The target is an arsenate reductase family protein from Bacilli.

Target sequence: MGLTFYHYPKCGTCRKAKNWLDNNEVSYEEINLVENPPEKEQLREMYRESGLPIRRFFNTSGKKYRELGLKDKIGESSEEELLELLASDGMLIKRPLATDGENITLGFKEKTYEEAWK

Starting nanobody, numbered sequentially along the chain: QVQLVESGGGMVQPGGSLRLSCAASGFRFGARTMSWVRRAPGKGPEWVSTIFFLGGYISYAESVEGRFTISRDNAKNTLYLQMNSLKPEDTALYYCAKRKNFLTGSNEYYWGQGTQVTVSS

In silico complex, binder last:
Amino acid sequence: MGLTFYHYPKCGTCRKAKNWLDNNEVSYEEINLVENPPEKEQLREMYRESGLPIRRFFNTSGKKYRELGLKDKIGESSEEELLELLASDGMLIKRPLATDGENITLGFKEKTYEEAWK
Amino acid sequence: QVQLVESGGGMVQPGGSLRLSCAASGFRFGARTMSWVRRAPGKGPEWVSTIFFLGGYISYAESVEGRFTISRDNAKNTLYLQMNSLKPEDTALYYCAKRKNFLTGSNEYYWGQGTQVTVSS
């Protein structure tokens, strides 16, 4: 399975990640995270297989995250409720999100991309 | 092609220890989540432990937490399970496992042949 790269074109971090992929000749399919977010079931599988706390999947520096008061609510919410939220609004999802169905990266760090995708 | 070969099983007394190994090839080992699964006589597969592709994250079944330790050596493409304070109920065929693809929605795994652990007094 090839690499799927969920991004938001005007996101600086996403542009850095895309440039890294291009410079390292990694093939990928890009998807606009806001227009076509991953479905809830795909997010559930990504979350389950990552082993990460579900908070790591949220864009915690984002306006929507703050407006919904999620900093205080995540601990009180069920995993099902949080997955529904992530699927309902791509602006809530940590970006860029990349996956090949065997690994996932959230955000961009060059060392992480090198280990995962090169 | 993905290959997983378990070893290190044997017979031990209750309270004893064993270290299992799983030699892996055919994929980027360090970038993939790996699990141990066991099958006791007459029972279906039981999940034991997972070490996630983001190296520091690890999960254990309640029945083994505190007694078993999963680890990996990416330089040797080897997954380990250190089993301490073994009990008769830990008797099983132990497999290392790699999920084929988590986006397809299937729970299909690559498995090795397994290594037998027998705990008897």

All structures and binding outcomes here are computed predictions, not measurements.

## Mutant 1: p.Arg32Tyr and p.Phe53Gln

The binder carrying p.Arg32Tyr and p.Phe53Gln is predicted to engage the target less strongly than the starting design, which remains the running best. In CDR1, Arg32 forms salt bridges with target Asp100 and Glu102. In CDR2, Phe53 rests against target Glu49, Ser50, Asn103 and Ile104. The mutant cannot be placed reliably, and the two effects cannot be separated.

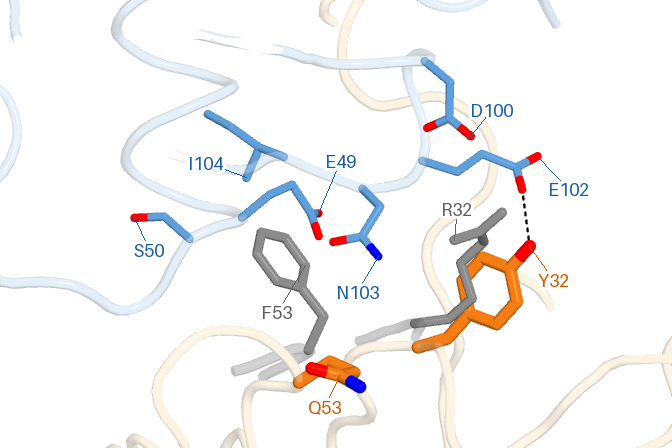
Mutations p.Arg32Tyr and p.Phe53Gln, with old side chains gray, new ones orange and target residues, including Asp100, Glu102 and Ile104, blue. Throughout, dashed lines are the polar contacts of just the one model drawn; some don't hold up in repeat predictions, and the text doesn't count them.

## Mutant 2: p.Arg99His

Per the model, binding after p.Arg99His moves downward from the running best. Arg99 in CDR3 pairs with target Glu45 and Glu49, despite the target's nearby Arg48. Histidine, shorter and mostly neutral, probably cannot keep these salt bridges, though its placement is uncertain.

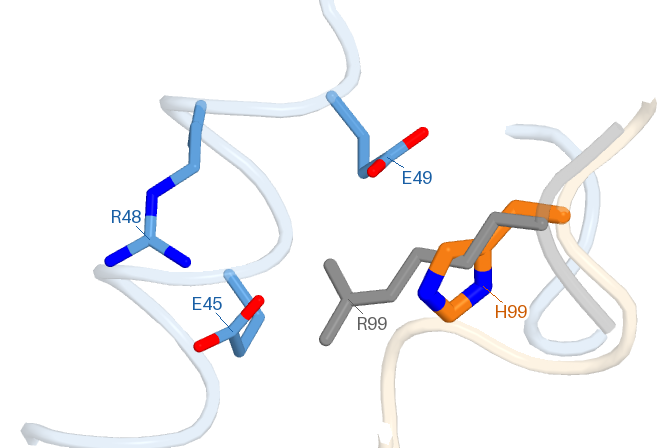
Mutation p.Arg99His beside target Glu45, Arg48 and Glu49.

## Mutant 3: p.Arg32His and p.Phe52Ser

Here p.Arg32His with p.Phe52Ser lowers predicted binding. The binder gives up both the charge of Arg32 and a CDR2 ring that lies across target Glu49, Ser50 and Gly51. No dependable structure shows what replaces those contacts.

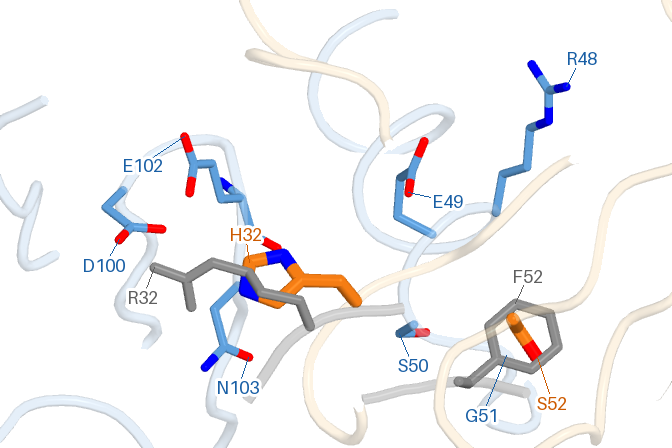
Mutations p.Arg32His and p.Phe52Ser near target Glu49, Gly51, Asp100 and Glu102.

## Mutant 4: p.Phe52Ser

With p.Phe52Ser alone, the binder is expected to engage less strongly than the running best. The binding geometry is unresolved, but a small, polar serine plausibly fails to cover the target from Glu49 to Gly51.

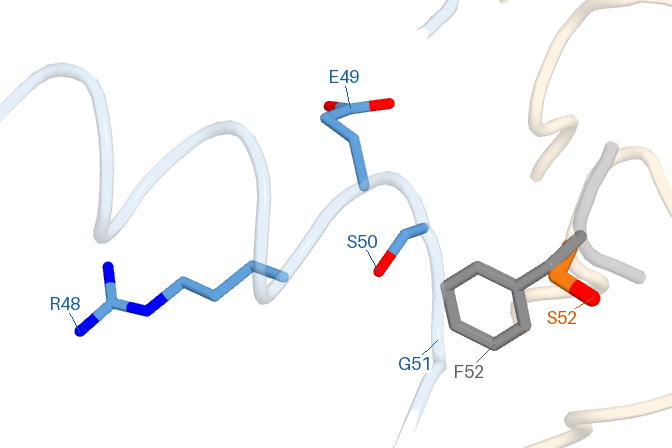
Mutation p.Phe52Ser beside target Glu49, Ser50 and Gly51.

## Mutant 5: p.Phe52Ser and p.Phe102Thr

After p.Phe52Ser and p.Phe102Thr, modelled binding falls below the running best. Phe102 in CDR3 nestles among target Glu45, Met46, Glu49 and Gly101 through Ile104, with a backbone hydrogen bond to Gly101. Threonine would probably underfill this site. However, no reliable complex emerges, and p.Phe52Ser is unfavorable by itself, so the threonine's share is unknown.

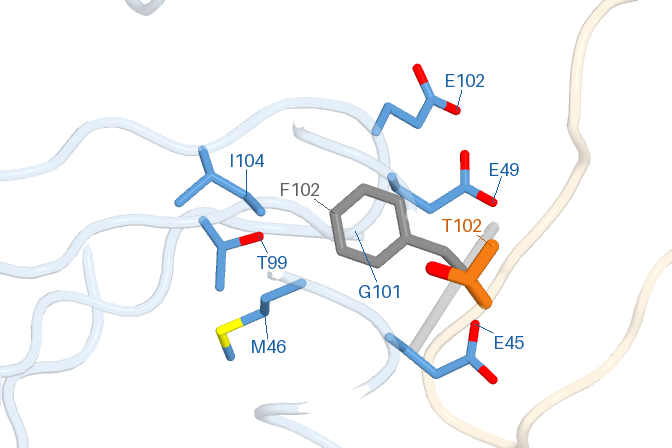
Mutation p.Phe102Thr, laid onto the earlier design's pose, among target Met46, Gly101 and Ile104.

## Mutant 6: p.Arg28Trp

Here p.Arg28Trp reduces computed binding. Arg28 in CDR1 hydrogen-bonds to the backbone of target Glu114, Glu115 and Lys118. Tryptophan, rigid and with a single donor, seems unable to reproduce that network, although the mutant's pose is uncertain.

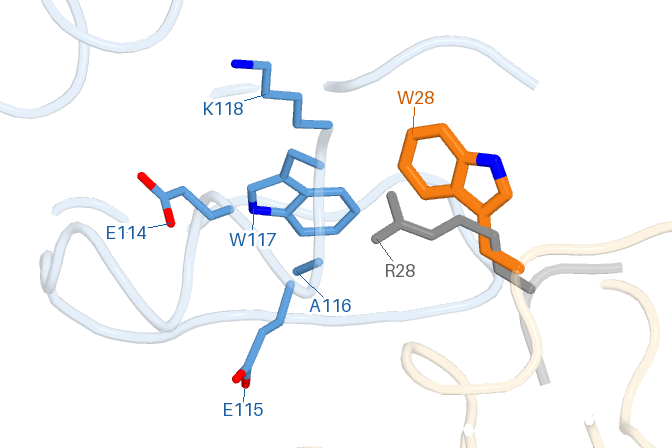
Mutation p.Arg28Trp beside target Glu114 through Lys118.

## Mutant 7: p.Thr33Asn

The p.Thr33Asn mutant is predicted to engage the target far more strongly than the running best, and replaces it. Thr33 in CDR1 hydrogen-bonds to the backbone of target Glu49. Asparagine keeps that bond and adds one to the glutamate's side chain, so the amide's longer reach may explain the gain. Binder Phe53 also trades target Ile104 for Thr112, Glu115 and Ala116.

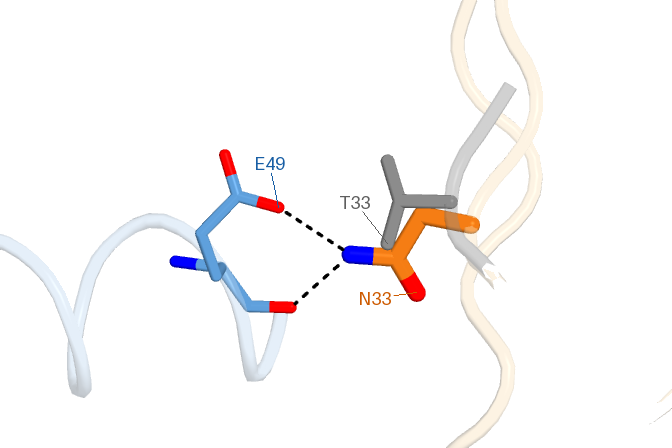
Mutation p.Thr33Asn beside target Glu49.

## Mutant 8: p.Ala31Gly and p.Arg32Ser

Per the model, binding moves upward after p.Ala31Gly and p.Arg32Ser, and both join the running best. Binder Ala31's backbone hydrogen bond to target Asn103 disappears, as do the salt bridges of binder Arg32 and Lys98. Both new residues merely graze the target around Asn103. These contacts do not explain the gain, and neither mutation can be credited alone.

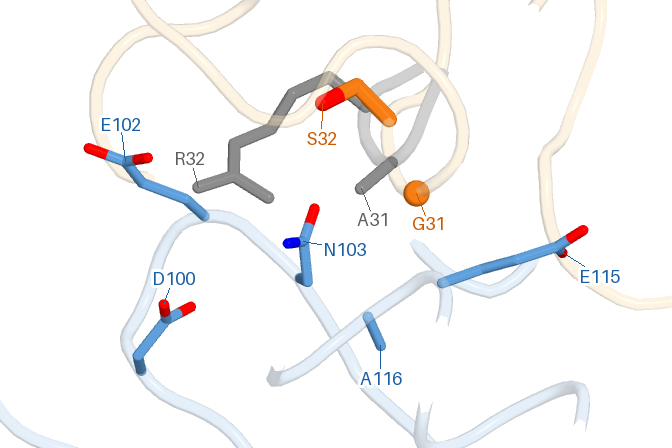
Mutations p.Ala31Gly and p.Arg32Ser near target Asp100, Glu102, Asn103 and Glu115.

## Mutant 9: p.Phe52Ile

Here p.Phe52Ile raises predicted binding and is carried forward. Isoleucine only brushes target Glu49 to Gly51, where the ring lay, but binder Gly55 gains a backbone hydrogen bond with target Ser50. Binder Tyr57 meanwhile leaves target Leu52 and Pro53. A smaller side chain may let CDR2 settle differently, provided that, unlike serine, it is hydrophobic.

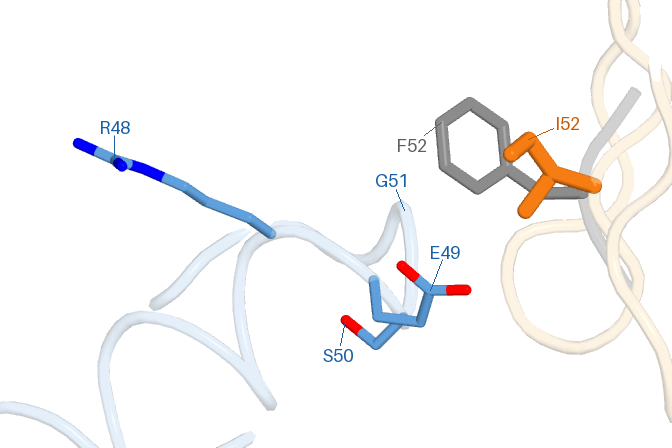
Mutation p.Phe52Ile beside target Glu49, Ser50 and Gly51.

## Mutant 10: p.Leu103Phe

The p.Leu103Phe mutant is expected to bind less strongly than the running best. Leu103 in CDR3 touches target Gln42, Met46 and Gly101, and phenylalanine also reaches Met1, Glu45 and Thr99. Yet the bond between binder Gly55 and target Ser50 is lost, suggesting that accommodating the ring has a cost elsewhere.

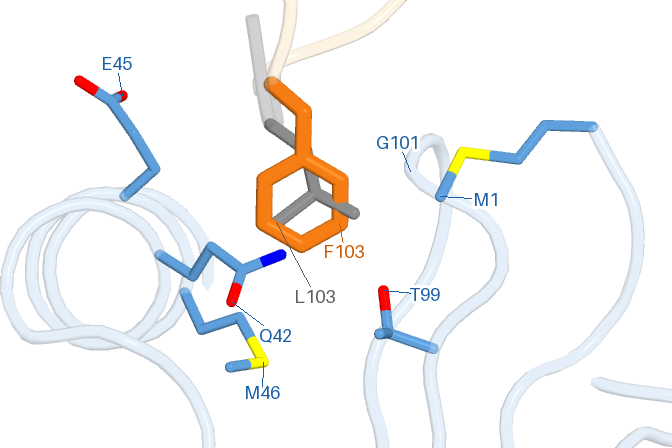
Mutation p.Leu103Phe among target Met1, Gln42, Met46 and Gly101.

## Mutant 11: p.Leu54Ala

After p.Leu54Ala, computed binding drops far below the running best. Leu54 in CDR2 fits against target Ser50, Leu52, Ile104 and Thr105. Alanine's methyl group probably leaves this partly hydrophobic patch uncovered, and the mutant finds no convincing pose.

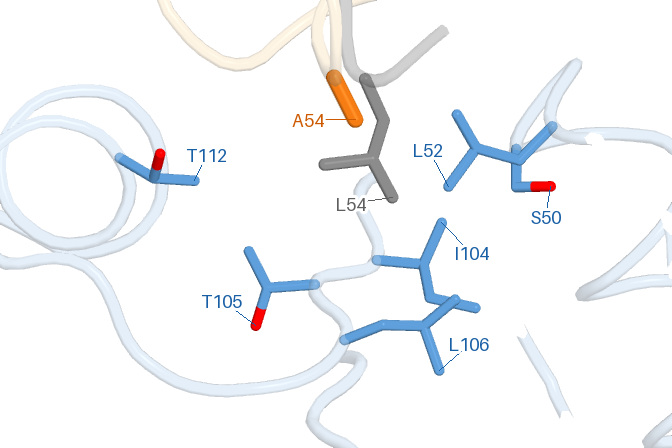
Mutation p.Leu54Ala among target Ser50, Leu52, Ile104 and Thr105.

## Mutant 12: p.Gly30Phe

Here p.Gly30Phe sharply lowers modelled binding. Gly30 in CDR1 scarcely reaches target Glu115, whereas phenylalanine leans on it, and binder Phe102 loses target Ile104. These modest changes hardly explain so large a drop; the loop may need glycine's small size or backbone freedom.

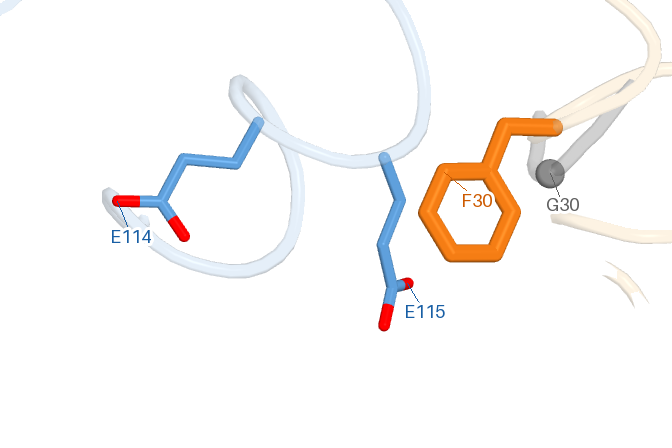
Mutation p.Gly30Phe beside target Glu114 and Glu115.

## Mutant 13: p.Gly55Ser

The p.Gly55Ser mutant is predicted to engage more strongly than the running best, and takes its place. Serine keeps the backbone hydrogen bond with target Ser50 and adds contact with target Gly51 and Leu52, apparently filling spare room beside that loop. Binder Asn74, in the framework, also comes to rest against target Glu115.

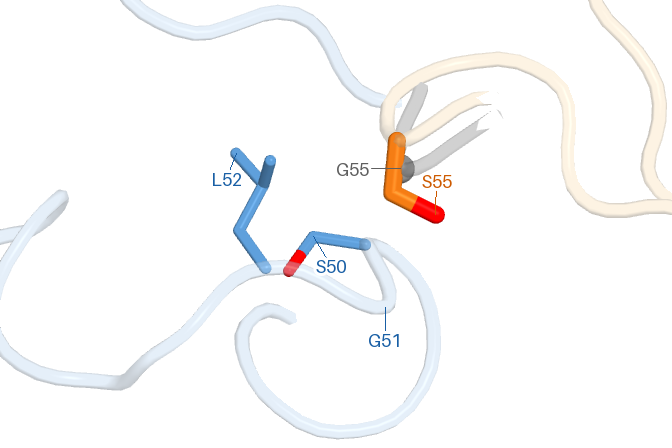
Mutation p.Gly55Ser beside target Ser50, Gly51 and Leu52.

## Mutant 14: p.Ser32Asp

Per the model, binding after p.Ser32Asp moves steeply downward. In the running best, Ser32 hydrogen-bonds to target Asn103. Aspartate bonds to it through the backbone instead and puts a negative charge near target Glu102, making repulsion a likely cause.

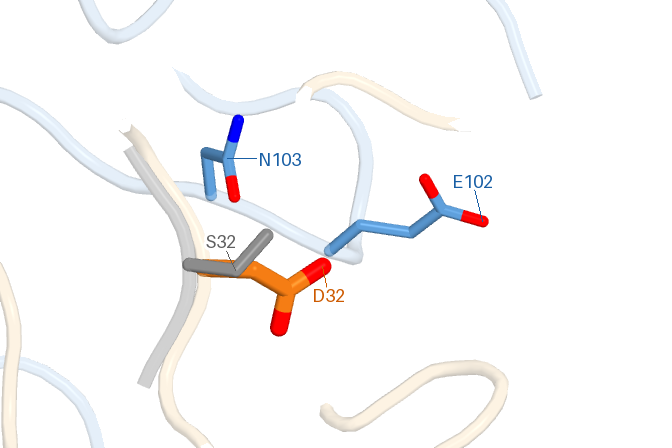
Mutation p.Ser32Asp beside target Glu102 and Asn103.

## Mutant 15: p.Gly31His and p.Ser32Gln

Here p.Gly31His with p.Ser32Gln greatly reduces predicted binding. Binder Gly31 shares a backbone hydrogen bond with target Glu115. Histidine bonds to target Glu115 and Asn103, while glutamine swaps serine's partner, Asn103, for target Glu102. The binder shifts, and its Arg28 loses target Asp100 and Trp117. The pair's added bulk may displace CDR1.

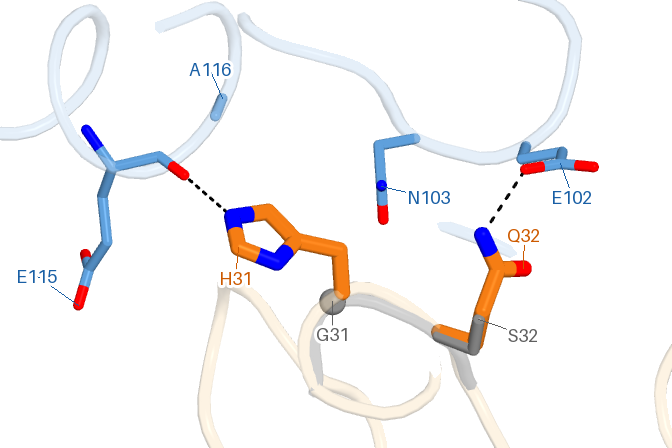
Mutations p.Gly31His and p.Ser32Gln near target Glu102, Asn103 and Glu115, with the old binder laid onto the new pose.

## Mutant 16: p.Gly30Arg and p.Leu103His

The binder carrying p.Gly30Arg and p.Leu103His is expected to engage far less strongly than the running best. Arginine lies against target Glu115, as phenylalanine does in mutant 12, and binder Asn74 loses its hold there. Histidine keeps leucine's contacts with target Met1 and Gly101 but exchanges Gln42 for Asp100. Crowding in CDR1, added polarity in CDR3 or both could be responsible.

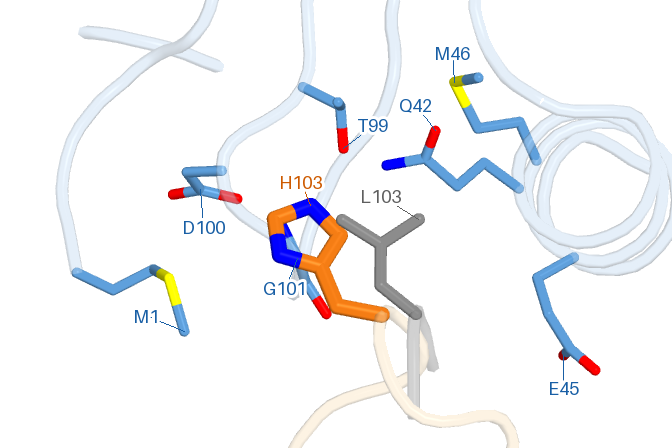
Mutation p.Leu103His among target Met1, Gln42, Asp100 and Gly101.

## Mutant 17: p.Leu54Ile

After p.Leu54Ile, modelled binding falls below the running best. Isoleucine retains target Ser50, Leu52 and Thr105 but misses Ile104, and binder Ser55 loses its backbone bond to target Ser50. Since the two side chains are isomers, shape probably matters here as well as hydrophobicity.

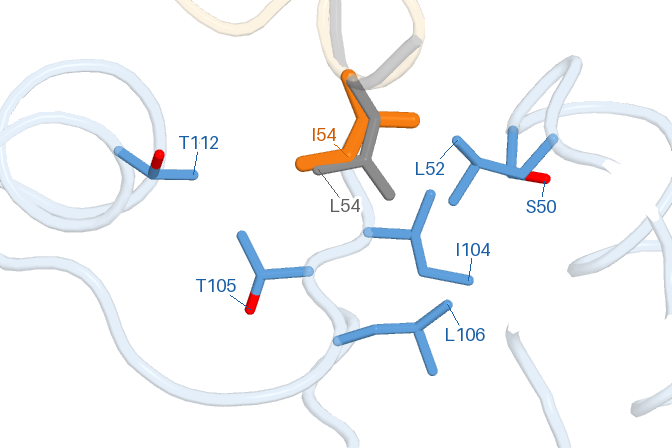
Mutation p.Leu54Ile among target Ser50, Leu52, Ile104 and Thr105.

## What the predictions favor

The overall best is mutant 13, which carries p.Ala31Gly, p.Arg32Ser, p.Thr33Asn, p.Phe52Ile and p.Gly55Ser. Its interface is modelled with confidence, and its predicted binding far exceeds the starting design's.

Final sequence: QVQLVESGGGMVQPGGSLRLSCAASGFRFGGSNMSWVRRAPGKGPEWVSTIIFLSGYISYAESVEGRFTISRDNAKNTLYLQMNSLKPEDTALYYCAKRKNFLTGSNEYYWGQGTQVTVSS

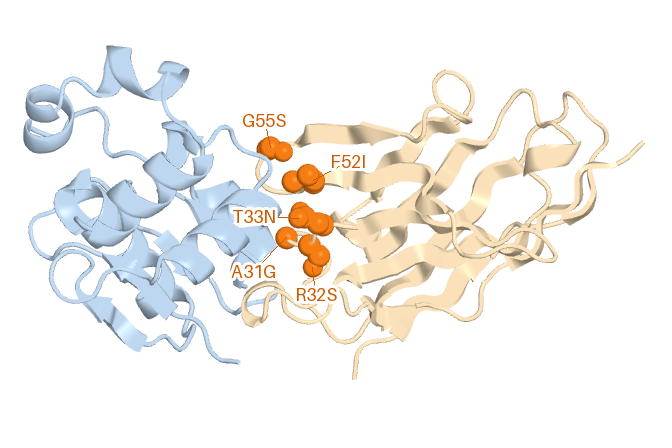
The final complex, with the target pale blue, the binder pale orange and side chains that differ from the start as orange spheres.

Facing the target's acidic helix, the predictions favor binder Arg99 to pair with Glu45 and Glu49, and binder Asn33 to hydrogen-bond to Glu49. Alongside, the best design keeps aromatic Phe102 against target Met46 and Ile104, with aliphatic Leu103 next in its CDR3.

Around the target's Ser50 to Leu52, they favor closely fitted CDR2 side chains: isoleucine over phenylalanine or serine at 52, leucine at 54, and serine at 55. In CDR1, they favor the long hydrogen-bond donor Arg28, followed by small residues at 30 to 32.

The predictions argue against bulk at binder positions 30 and 103, enlarging 31 and 32 together, shrinking or rebranching Leu54, and negative charge near target Glu102. Extra contacts alone are a poor guide: binder Lys98 regains its salt bridge to target Glu102 in several mutants whose predicted binding falls.